Designing an antibody against an ArsR-family regulator

The site on this ArsR-family transcriptional regulator from Pseudonocardiaceae poses a problem of mixed chemistry. Arginines, acidic side chains, aromatic rings and exposed backbone lie close together, and a binder must accommodate them all. Every structure here is a model, so read each effect on binding as a prediction, not a measurement.

Target sequence: MATSGRTDVAPVRAVRTLESDEHAAQLFKALADPVRIRLVRLVRTAANGEECFCGLSTEFDMPQPSLSHHLSVLVKAGVLSRERRGTWSWYRVCPEAWQALSAILEPGGLLVRRPATEPDSCR

Starting antibody Fv: VH: EVQLVESGGGLVQPGGSLRLSCAASGFTLGVYLMNWVRQAPGKGLEWVSYIDSQYGDIYYADSVKGRFTISRDNAKNSLYLQMNSLRAEDTAVYYCARLEFSKKSPGEIELKMYWGQGTLVTVSS VL: DIVMTQSPLSLPVTPGEPASISCRSSQSLLLSKGIQSLDWYLQKPGQSPQLLIYLASKRDSGVPDRFSGSGSGTDFTLKISRVEAEDVGVYYCMQSADFITFGQGTRLEIK

The predicted pose of the binder on its target:
Amino acid sequence: MATSGRTDVAPVRAVRTLESDEHAAQLFKALADPVRIRLVRLVRTAANGEECFCGLSTEFDMPQPSLSHHLSVLVKAGVLSRERRGTWSWYRVCPEAWQALSAILEPGGLLVRRPATEPDSCR
Amino acid sequence: EVQLVESGGGLVQPGGSLRLSCAASGFTLGVYLMNWVRQAPGKGLEWVSYIDSQYGDIYYADSVKGRFTISRDNAKNSLYLQMNSLRAEDTAVYYCARLEFSKKSPGEIELKMYWGQGTLVTVSS
Amino acid sequence: DIVMTQSPLSLPVTPGEPASISCRSSQSLLLSKGIQSLDWYLQKPGQSPQLLIYLASKRDSGVPDRFSGSGSGTDFTLKISRVEAEDVGVYYCMQSADFITFGQGTRLEIK
Repeated sequence: MATSGRTDVAPVRAVRTLESDEHAAQLFKALADPVRIRLVRLVRTAANGEECFCGLSTEFDMPQPSLSHHLSVLVKAGVLSRERRGTWSWYRVCPEAWQALSAILEPGGLLVRRPATEPDSCR
Repeated sequence: EVQLVESGGGLVQPGGSLRLSCAASGFTLGVYLMNWVRQAPGKGLEWVSYIDSQYGDIYYADSVKGRFTISRDNAKNSLYLQMNSLRAEDTAVYYCARLEFSKKSPGEIELKMYWGQGTLVTVSS
Repeated sequence: DIVMTQSPLSLPVTPGEPASISCRSSQSLLLSKGIQSLDWYLQKPGQSPQLLIYLASKRDSGVPDRFSGSGSGTDFTLKISRVEAEDVGVYYCMQSADFITFGQGTRLEIK
């Protein structure tokens, strides 16, 4: 019963802002690495907007466990989605992550304003 | 050096069960695609199952689905194959194998399977 | 499943002469960036399989240059320019584009 005597209209917005701040931080932490930036660019610019682990590995001079780690960071943060197709995983950029990042970086924009849609396009 | 050592093979009656182990050394098993491959006496190679690295996706050949279970224990750096409802056609040498996809040089990649020595499973009455 | 078909299944060869083994897949083995996900293995008597050729055409370290691989998509060939006695064994092609499957094997013998 902590609402007695309150007259402001902002508590719901403050809660969503705090959750959006944490989500935005997770997205930026996932992208705060030159390898991961390059991975996102390679996936986004790939022929059908998707690229297999096999193709991504041709672009980096690093062991498989290191590249797999970078990809897993991006997938866990919701920047990329992963689909297993037999032996190989295929990756796509999650539209939701782009929408969130764009909303933060726009002039006058702060954090993710609200979900634009509810479809789980990133799994 | 990279080593895979299988164990747990032996003689078992049809309908029985057996658990194979594969101890890995020289690498961290949990970050690679790990496989079981078998070879019946005088026959060719047959892929049985794999488990992928980070996501734990598991797949089986149709011939063993519902009877075999692949698993790993990252703390022990070991791969396992639980084989139930064994049949005579399951008689084979079972190999633990690591599929490696790595970069050899700029623009050059490798995709290669590393094999253990195998362990013999005989299913006979 | 991708079916891998080898021919011939038995290959007697006179020492010093060439040998050729064909492998055909039921689906394309081509992945992104021109990657042909086909390997060739040799299993010598009493041994585990050993890699000869990966990515359809690349020789593994230490493999003699008399071995060469070629092909793309669904048709692949392993060639041995001059067969030696140590080349005796069973040759397998393997695909890793969609799960893993092997050809039936080609037994190479000195006649």

Binder residues are marked HC (heavy chain) or LC (light chain) and numbered sequentially along each chain. Unmarked residues belong to the target. Each design is compared with the baseline, the leading sequence at that point.

1. What happens with HC S105→P in CDR-H3 and LC S37→F in CDR-L1? Prediction: a gain, and this design becomes the baseline. Neither serine holds a lasting contact, nor does the proline here. LC F37 rests against target C54 and W88, plausibly giving them a good nonpolar partner. HC L99 replaces LC L31 against W88, and HC K103 gains a salt bridge to D61. The two changes are not tested separately, so neither can claim the credit.

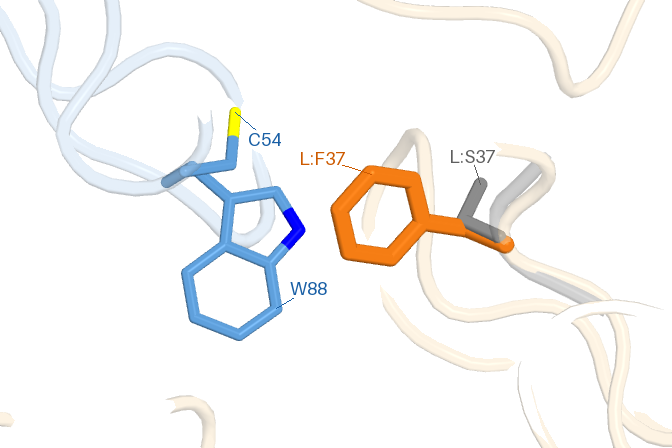
LC S37→F beside target C54 and W88, with the old side chain gray, the new one orange and target residues blue. Dashes in these pictures mark polar contacts in a single prediction; the text follows the consensus of the predictions, so the two can differ.

2. How does HC Y32→R in CDR-H1 affect binding? Prediction: affinity is lower. The tyrosine lies against target Q64 and P65, while arginine finds no stable partner. HC V31 also shifts off P65, and HC L99 leaves W88. A flat ring probably suits the proline surface better than a flexible, charged chain does.

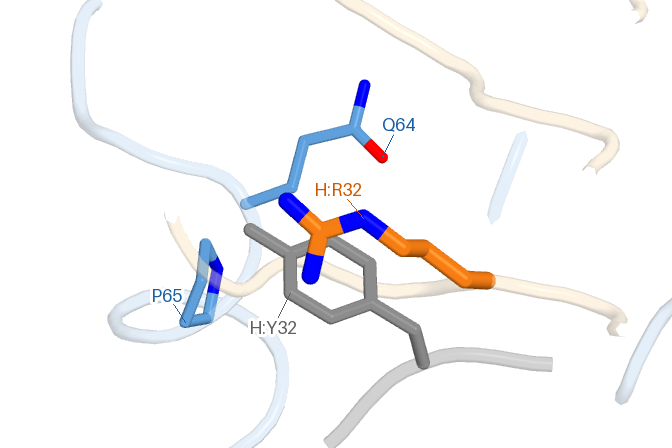
HC Y32→R with target Q64 and P65.

3. What about HC Y59→T in CDR-H2 with LC I35→Y in CDR-L1? Prediction: the calculation disfavors the pair. Threonine loses the tyrosine's contact with target R84, and LC Y35 meets T58 where isoleucine met C54. The salt bridge from HC K103 to D61 also disappears. Uncovering the arginine may be costly, but either change could be responsible.

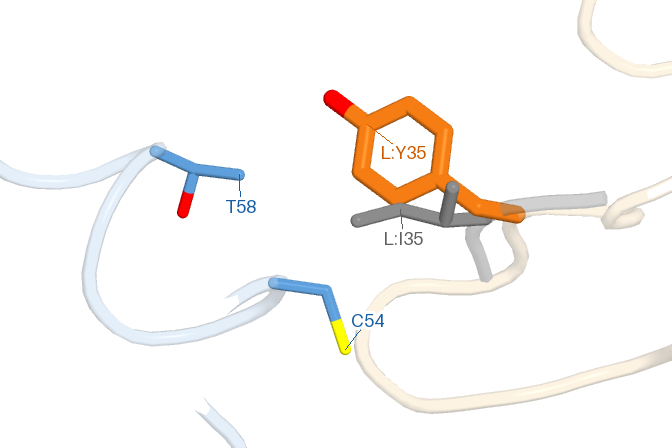
LC I35→Y with target C54 and T58.

4. What does HC Y55→Q do in CDR-H2? Prediction: it diminishes binding. Tyrosine spans target S72 on a helix and R82 on a strand, and glutamine holds neither. The amide is polar, but it seems a poor substitute for the broad side chain bridging them.

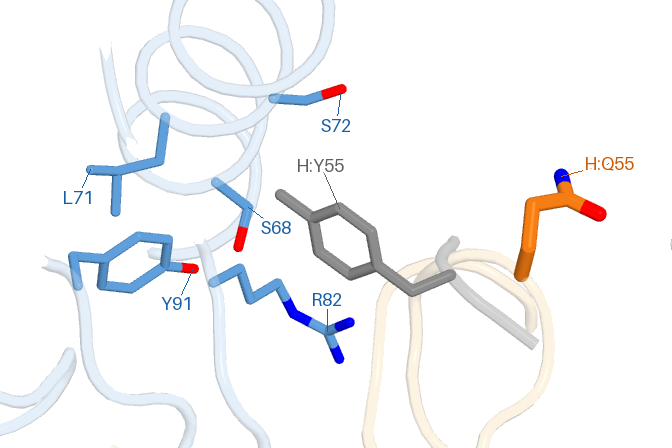
HC Y55→Q near target S68, S72 and R82.

5. How does HC Y59→I fare alongside LC S96→A in CDR-L3? Prediction: a loss. Isoleucine, like threonine, fails to hold target R84, and HC K103 lets go of D61. LC A96 keeps the hydrogen bonds to T87 and W88, which use its backbone. The missing ring against R84 is a likely cause, though it is not isolated.

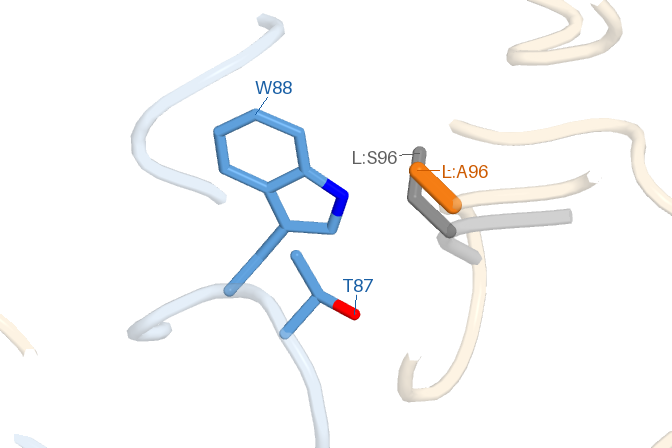
LC S96→A with target T87 and W88.

6. What follows from HC Y32→D with LC I35→S? Prediction: affinity falls below the baseline's. Aspartate gives up target Q64 and P65, and serine gives up C54. HC F101 also loses C54, and HC L99 loses W88. Both new side chains are smaller and more polar, which probably leaves these surfaces poorly covered.

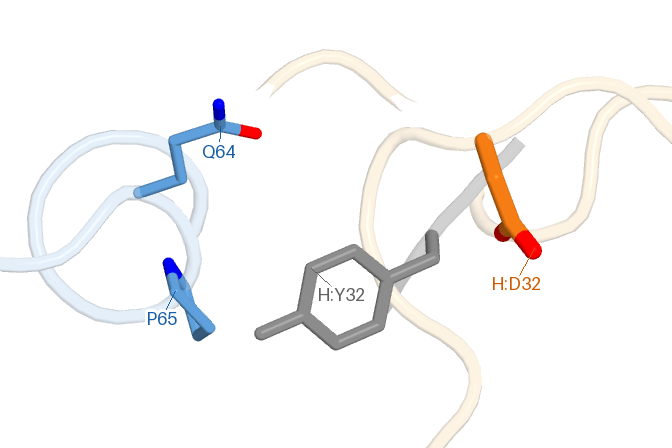
HC Y32→D with target Q64 and P65.

7. What is the effect of HC L33→D in CDR-H1 with HC L99→E in CDR-H3? Prediction: a large loss. HC position 33 only grazes target R84 with either residue. HC L99 sits against W88, whereas glutamate merely brushes it. Farther off, HC Y50 loses its hydrogen bond to the G86 backbone, HC Y59 leaves R84, and HC F101 leaves C54. Partly burying acids without salt-bridge partners may disturb the wider interface.

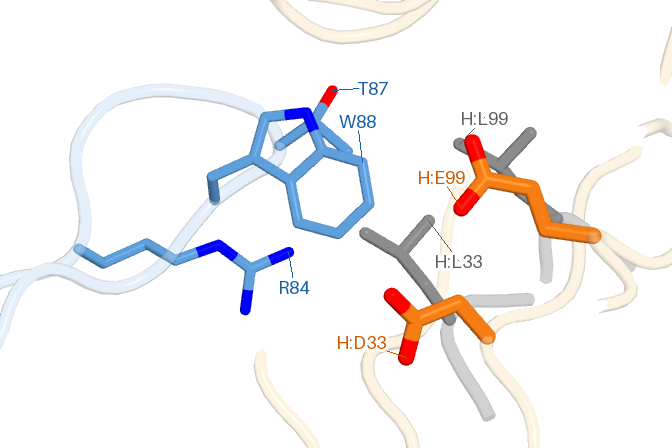
HC L33→D and HC L99→E near target R84, T87 and W88.

8. Does HC S102→A in CDR-H3 make a difference? Prediction: binding is essentially unchanged, and the baseline stays. Serine has no persistent contact, while alanine touches target Q64. So small an addition apparently contributes little.

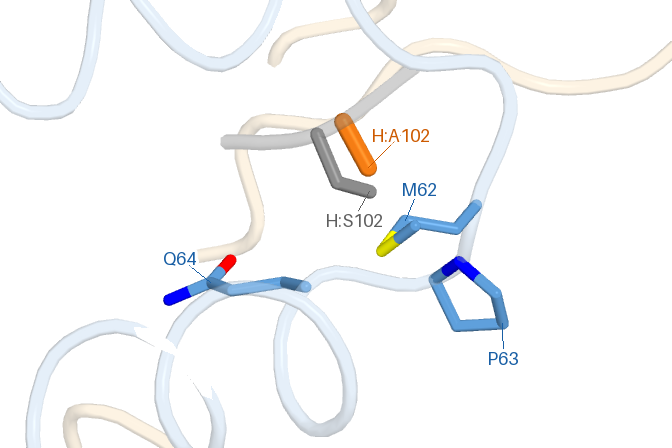
HC S102→A near target M62, P63 and Q64.

9. What comes of HC F101→L in CDR-H3 with LC S96→T? Prediction: the calculation favors the pair, which is carried forward as the baseline. Like phenylalanine, leucine nestles against target F53, C54, S57 and W88 and hydrogen bonds to Q64 through its backbone. Threonine keeps the backbone bonds to T87 and W88. These unchanged contacts do not explain the gain or show which change supplies it.

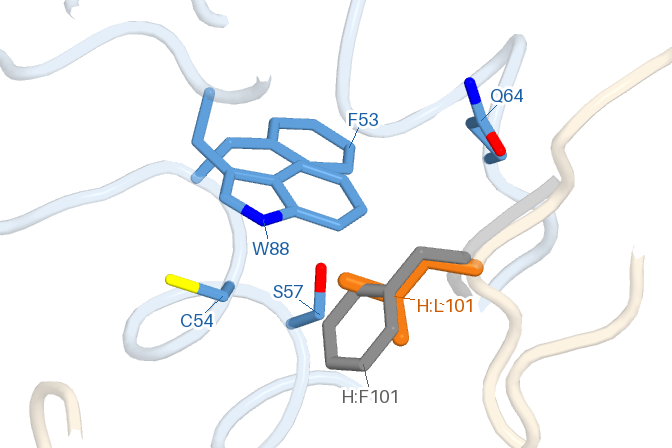
HC F101→L among target F53, C54, S57, Q64 and W88.

10. How do HC L101→D and HC L111→I, both in CDR-H3, perform? Prediction: affinity is much lower. Isoleucine preserves the leucine's contact with target W88. Aspartate, however, abandons F53, C54, S57 and W88, and touches Q64 without the backbone hydrogen bond. Charge in this largely nonpolar pocket is the likelier culprit, since a carboxylate is costly to strip of water.

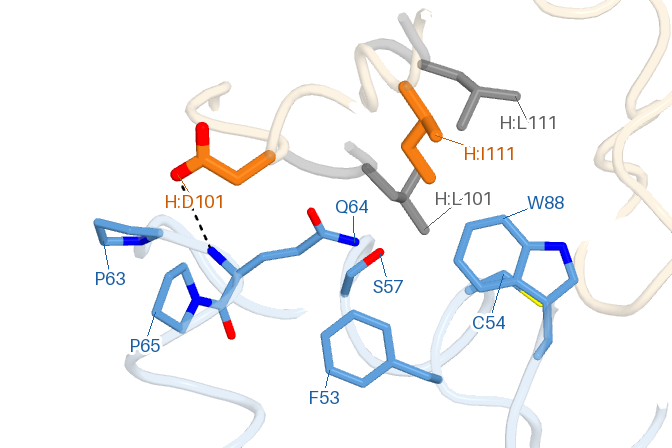
HC L101→D and HC L111→I near target F53, C54, Q64 and W88.

11. What happens with HC K103→M in CDR-H3? Prediction: it boosts binding and gives a new baseline. At this stage the lysine offers a hydrogen bond to the target T58 backbone. Methionine trades that for contact with S57, F60, D61, M62 and L67. Its flexible, uncharged chain appears to settle into a hydrophobic recess that lysine leaves unused.

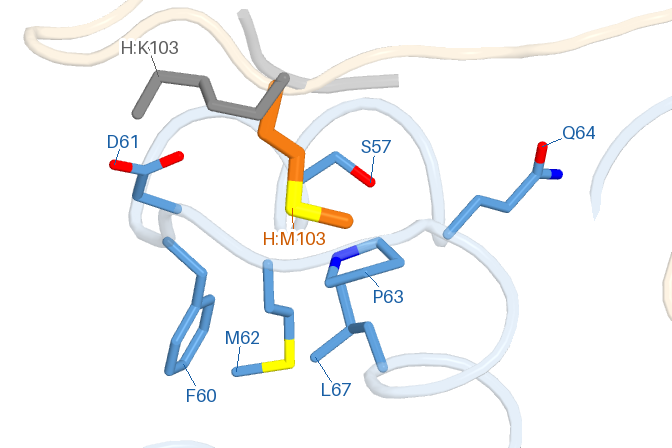
HC K103→M among target S57, F60, D61, M62 and L67.

12. What about HC Y55→F with LC L31→N in CDR-L1? Prediction: a loss. Phenylalanine keeps target S72 and R82 and adds V75, while LC position 31 stays at the fringe near C54. Hydrogen bonds vanish from HC Q54 to the S68 backbone and from LC S32 to E51, although LC K33 gains a salt bridge to E51. The disturbed polar contacts may outweigh the additions, but the tyrosine hydroxyl cannot be singled out.

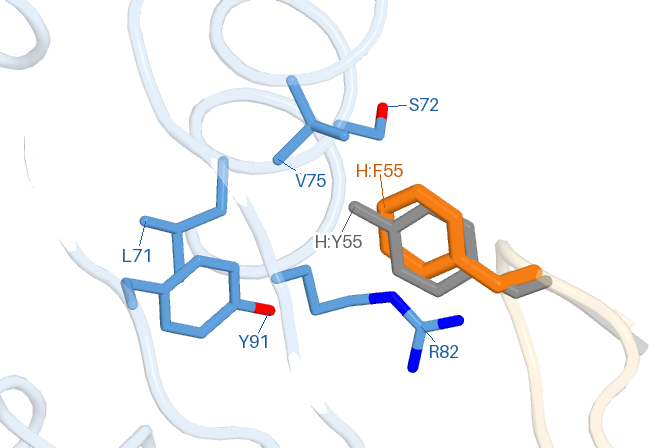
HC Y55→F near target S72, V75 and R82.

13. How does HC Y32→W fare with HC D57→E in CDR-H2? Prediction: little difference, so the baseline is retained. Tryptophan covers target P65 as tyrosine does and also touches Q64. Glutamate maintains the salt bridges to R82 and R84. Keeping a ring and an acid seems to preserve each position's role.

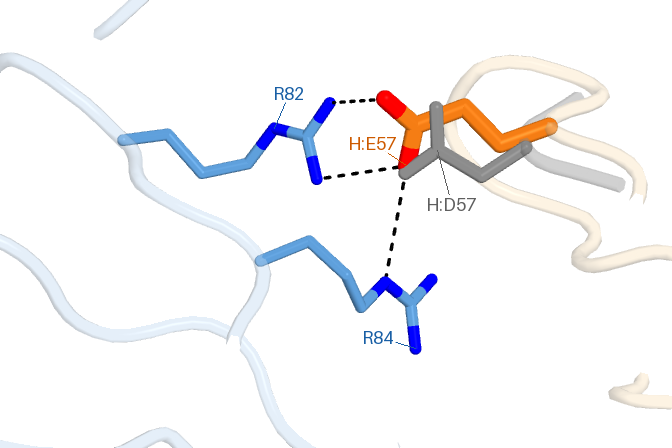
HC D57→E with target R82 and R84.

14. What results from HC D52→N in CDR-H2 with HC L99→I? Prediction: the calculation strongly disfavors the pair. HC D52 forms a salt bridge with target R84, which neutral asparagine cannot do, while HC L99 only skims Q64 and T87. Lost charge pairing is a plausible cause, though isoleucine could also misfit its loop. The modeled placement is unreliable, so the new contacts are unknown.

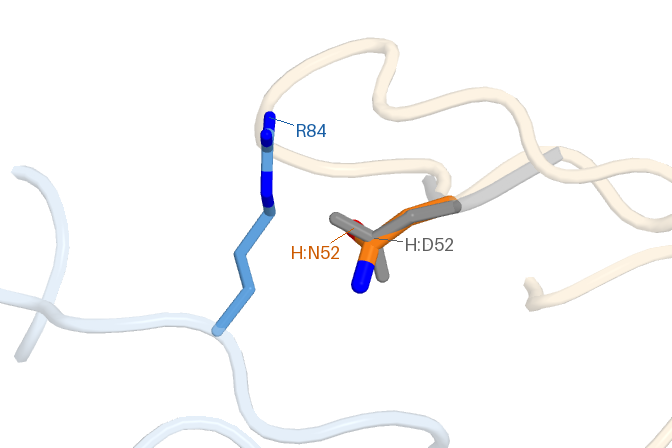
HC D52→N with target R84.

15. What do HC D57→A and HC L101→Y do together? Prediction: a steep loss. Alanine removes the acid that pairs with target R82 and R84. Tyrosine replaces the leucine lying against F53, S57 and W88. Phenylalanine fits there earlier, so any clash might involve the added hydroxyl. The complex is too uncertain to confirm either explanation.

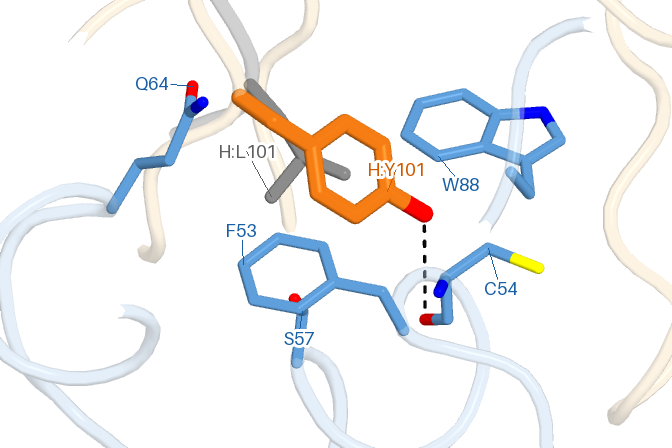
HC L101→Y near target F53, C54, S57, Q64 and W88.

Design 11 is the best overall, carrying HC F101→L, HC K103→M, HC S105→P, LC S37→F and LC S96→T. Its predicted affinity is far higher than the starting antibody's, and its interface is modeled with confidence.

Final sequence: VH: EVQLVESGGGLVQPGGSLRLSCAASGFTLGVYLMNWVRQAPGKGLEWVSYIDSQYGDIYYADSVKGRFTISRDNAKNSLYLQMNSLRAEDTAVYYCARLELSMKPPGEIELKMYWGQGTLVTVSS VL: DIVMTQSPLSLPVTPGEPASISCRSSQSLLLSKGIQFLDWYLQKPGQSPQLLIYLASKRDSGVPDRFSGSGSGTDFTLKISRVEAEDVGVYYCMQTADFITFGQGTRLEIK

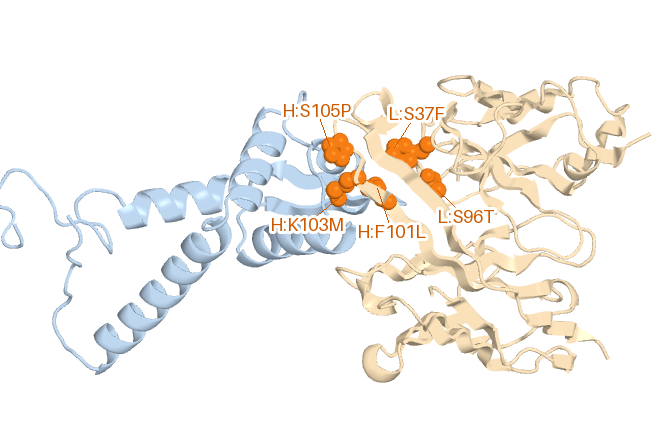
The final complex, with the target pale blue, the binder pale orange and side chains that differ from the start as orange spheres.

What does this target want? The predictions favor nonpolar side chains around target F53, C54 and W88, supplied by HC L101, HC L111 and LC F37, and methionine at HC 103 against F60, M62 and L67. At target R82 and R84 they favor acids, with aspartate at HC 52 and aspartate or glutamate at HC 57, flanked by HC Y55 and HC Y59. Target P65 suits an aromatic ring at HC 32, while T87 and W88 take backbone hydrogen bonds from CDR-L3.

The predictions argue against charge at HC 32, acids at HC 33, 99 and 101, neutralizing HC 52 or 57, and replacing the tyrosines beside the arginines. Most of these warnings come from paired changes, so they are less certain for any one position.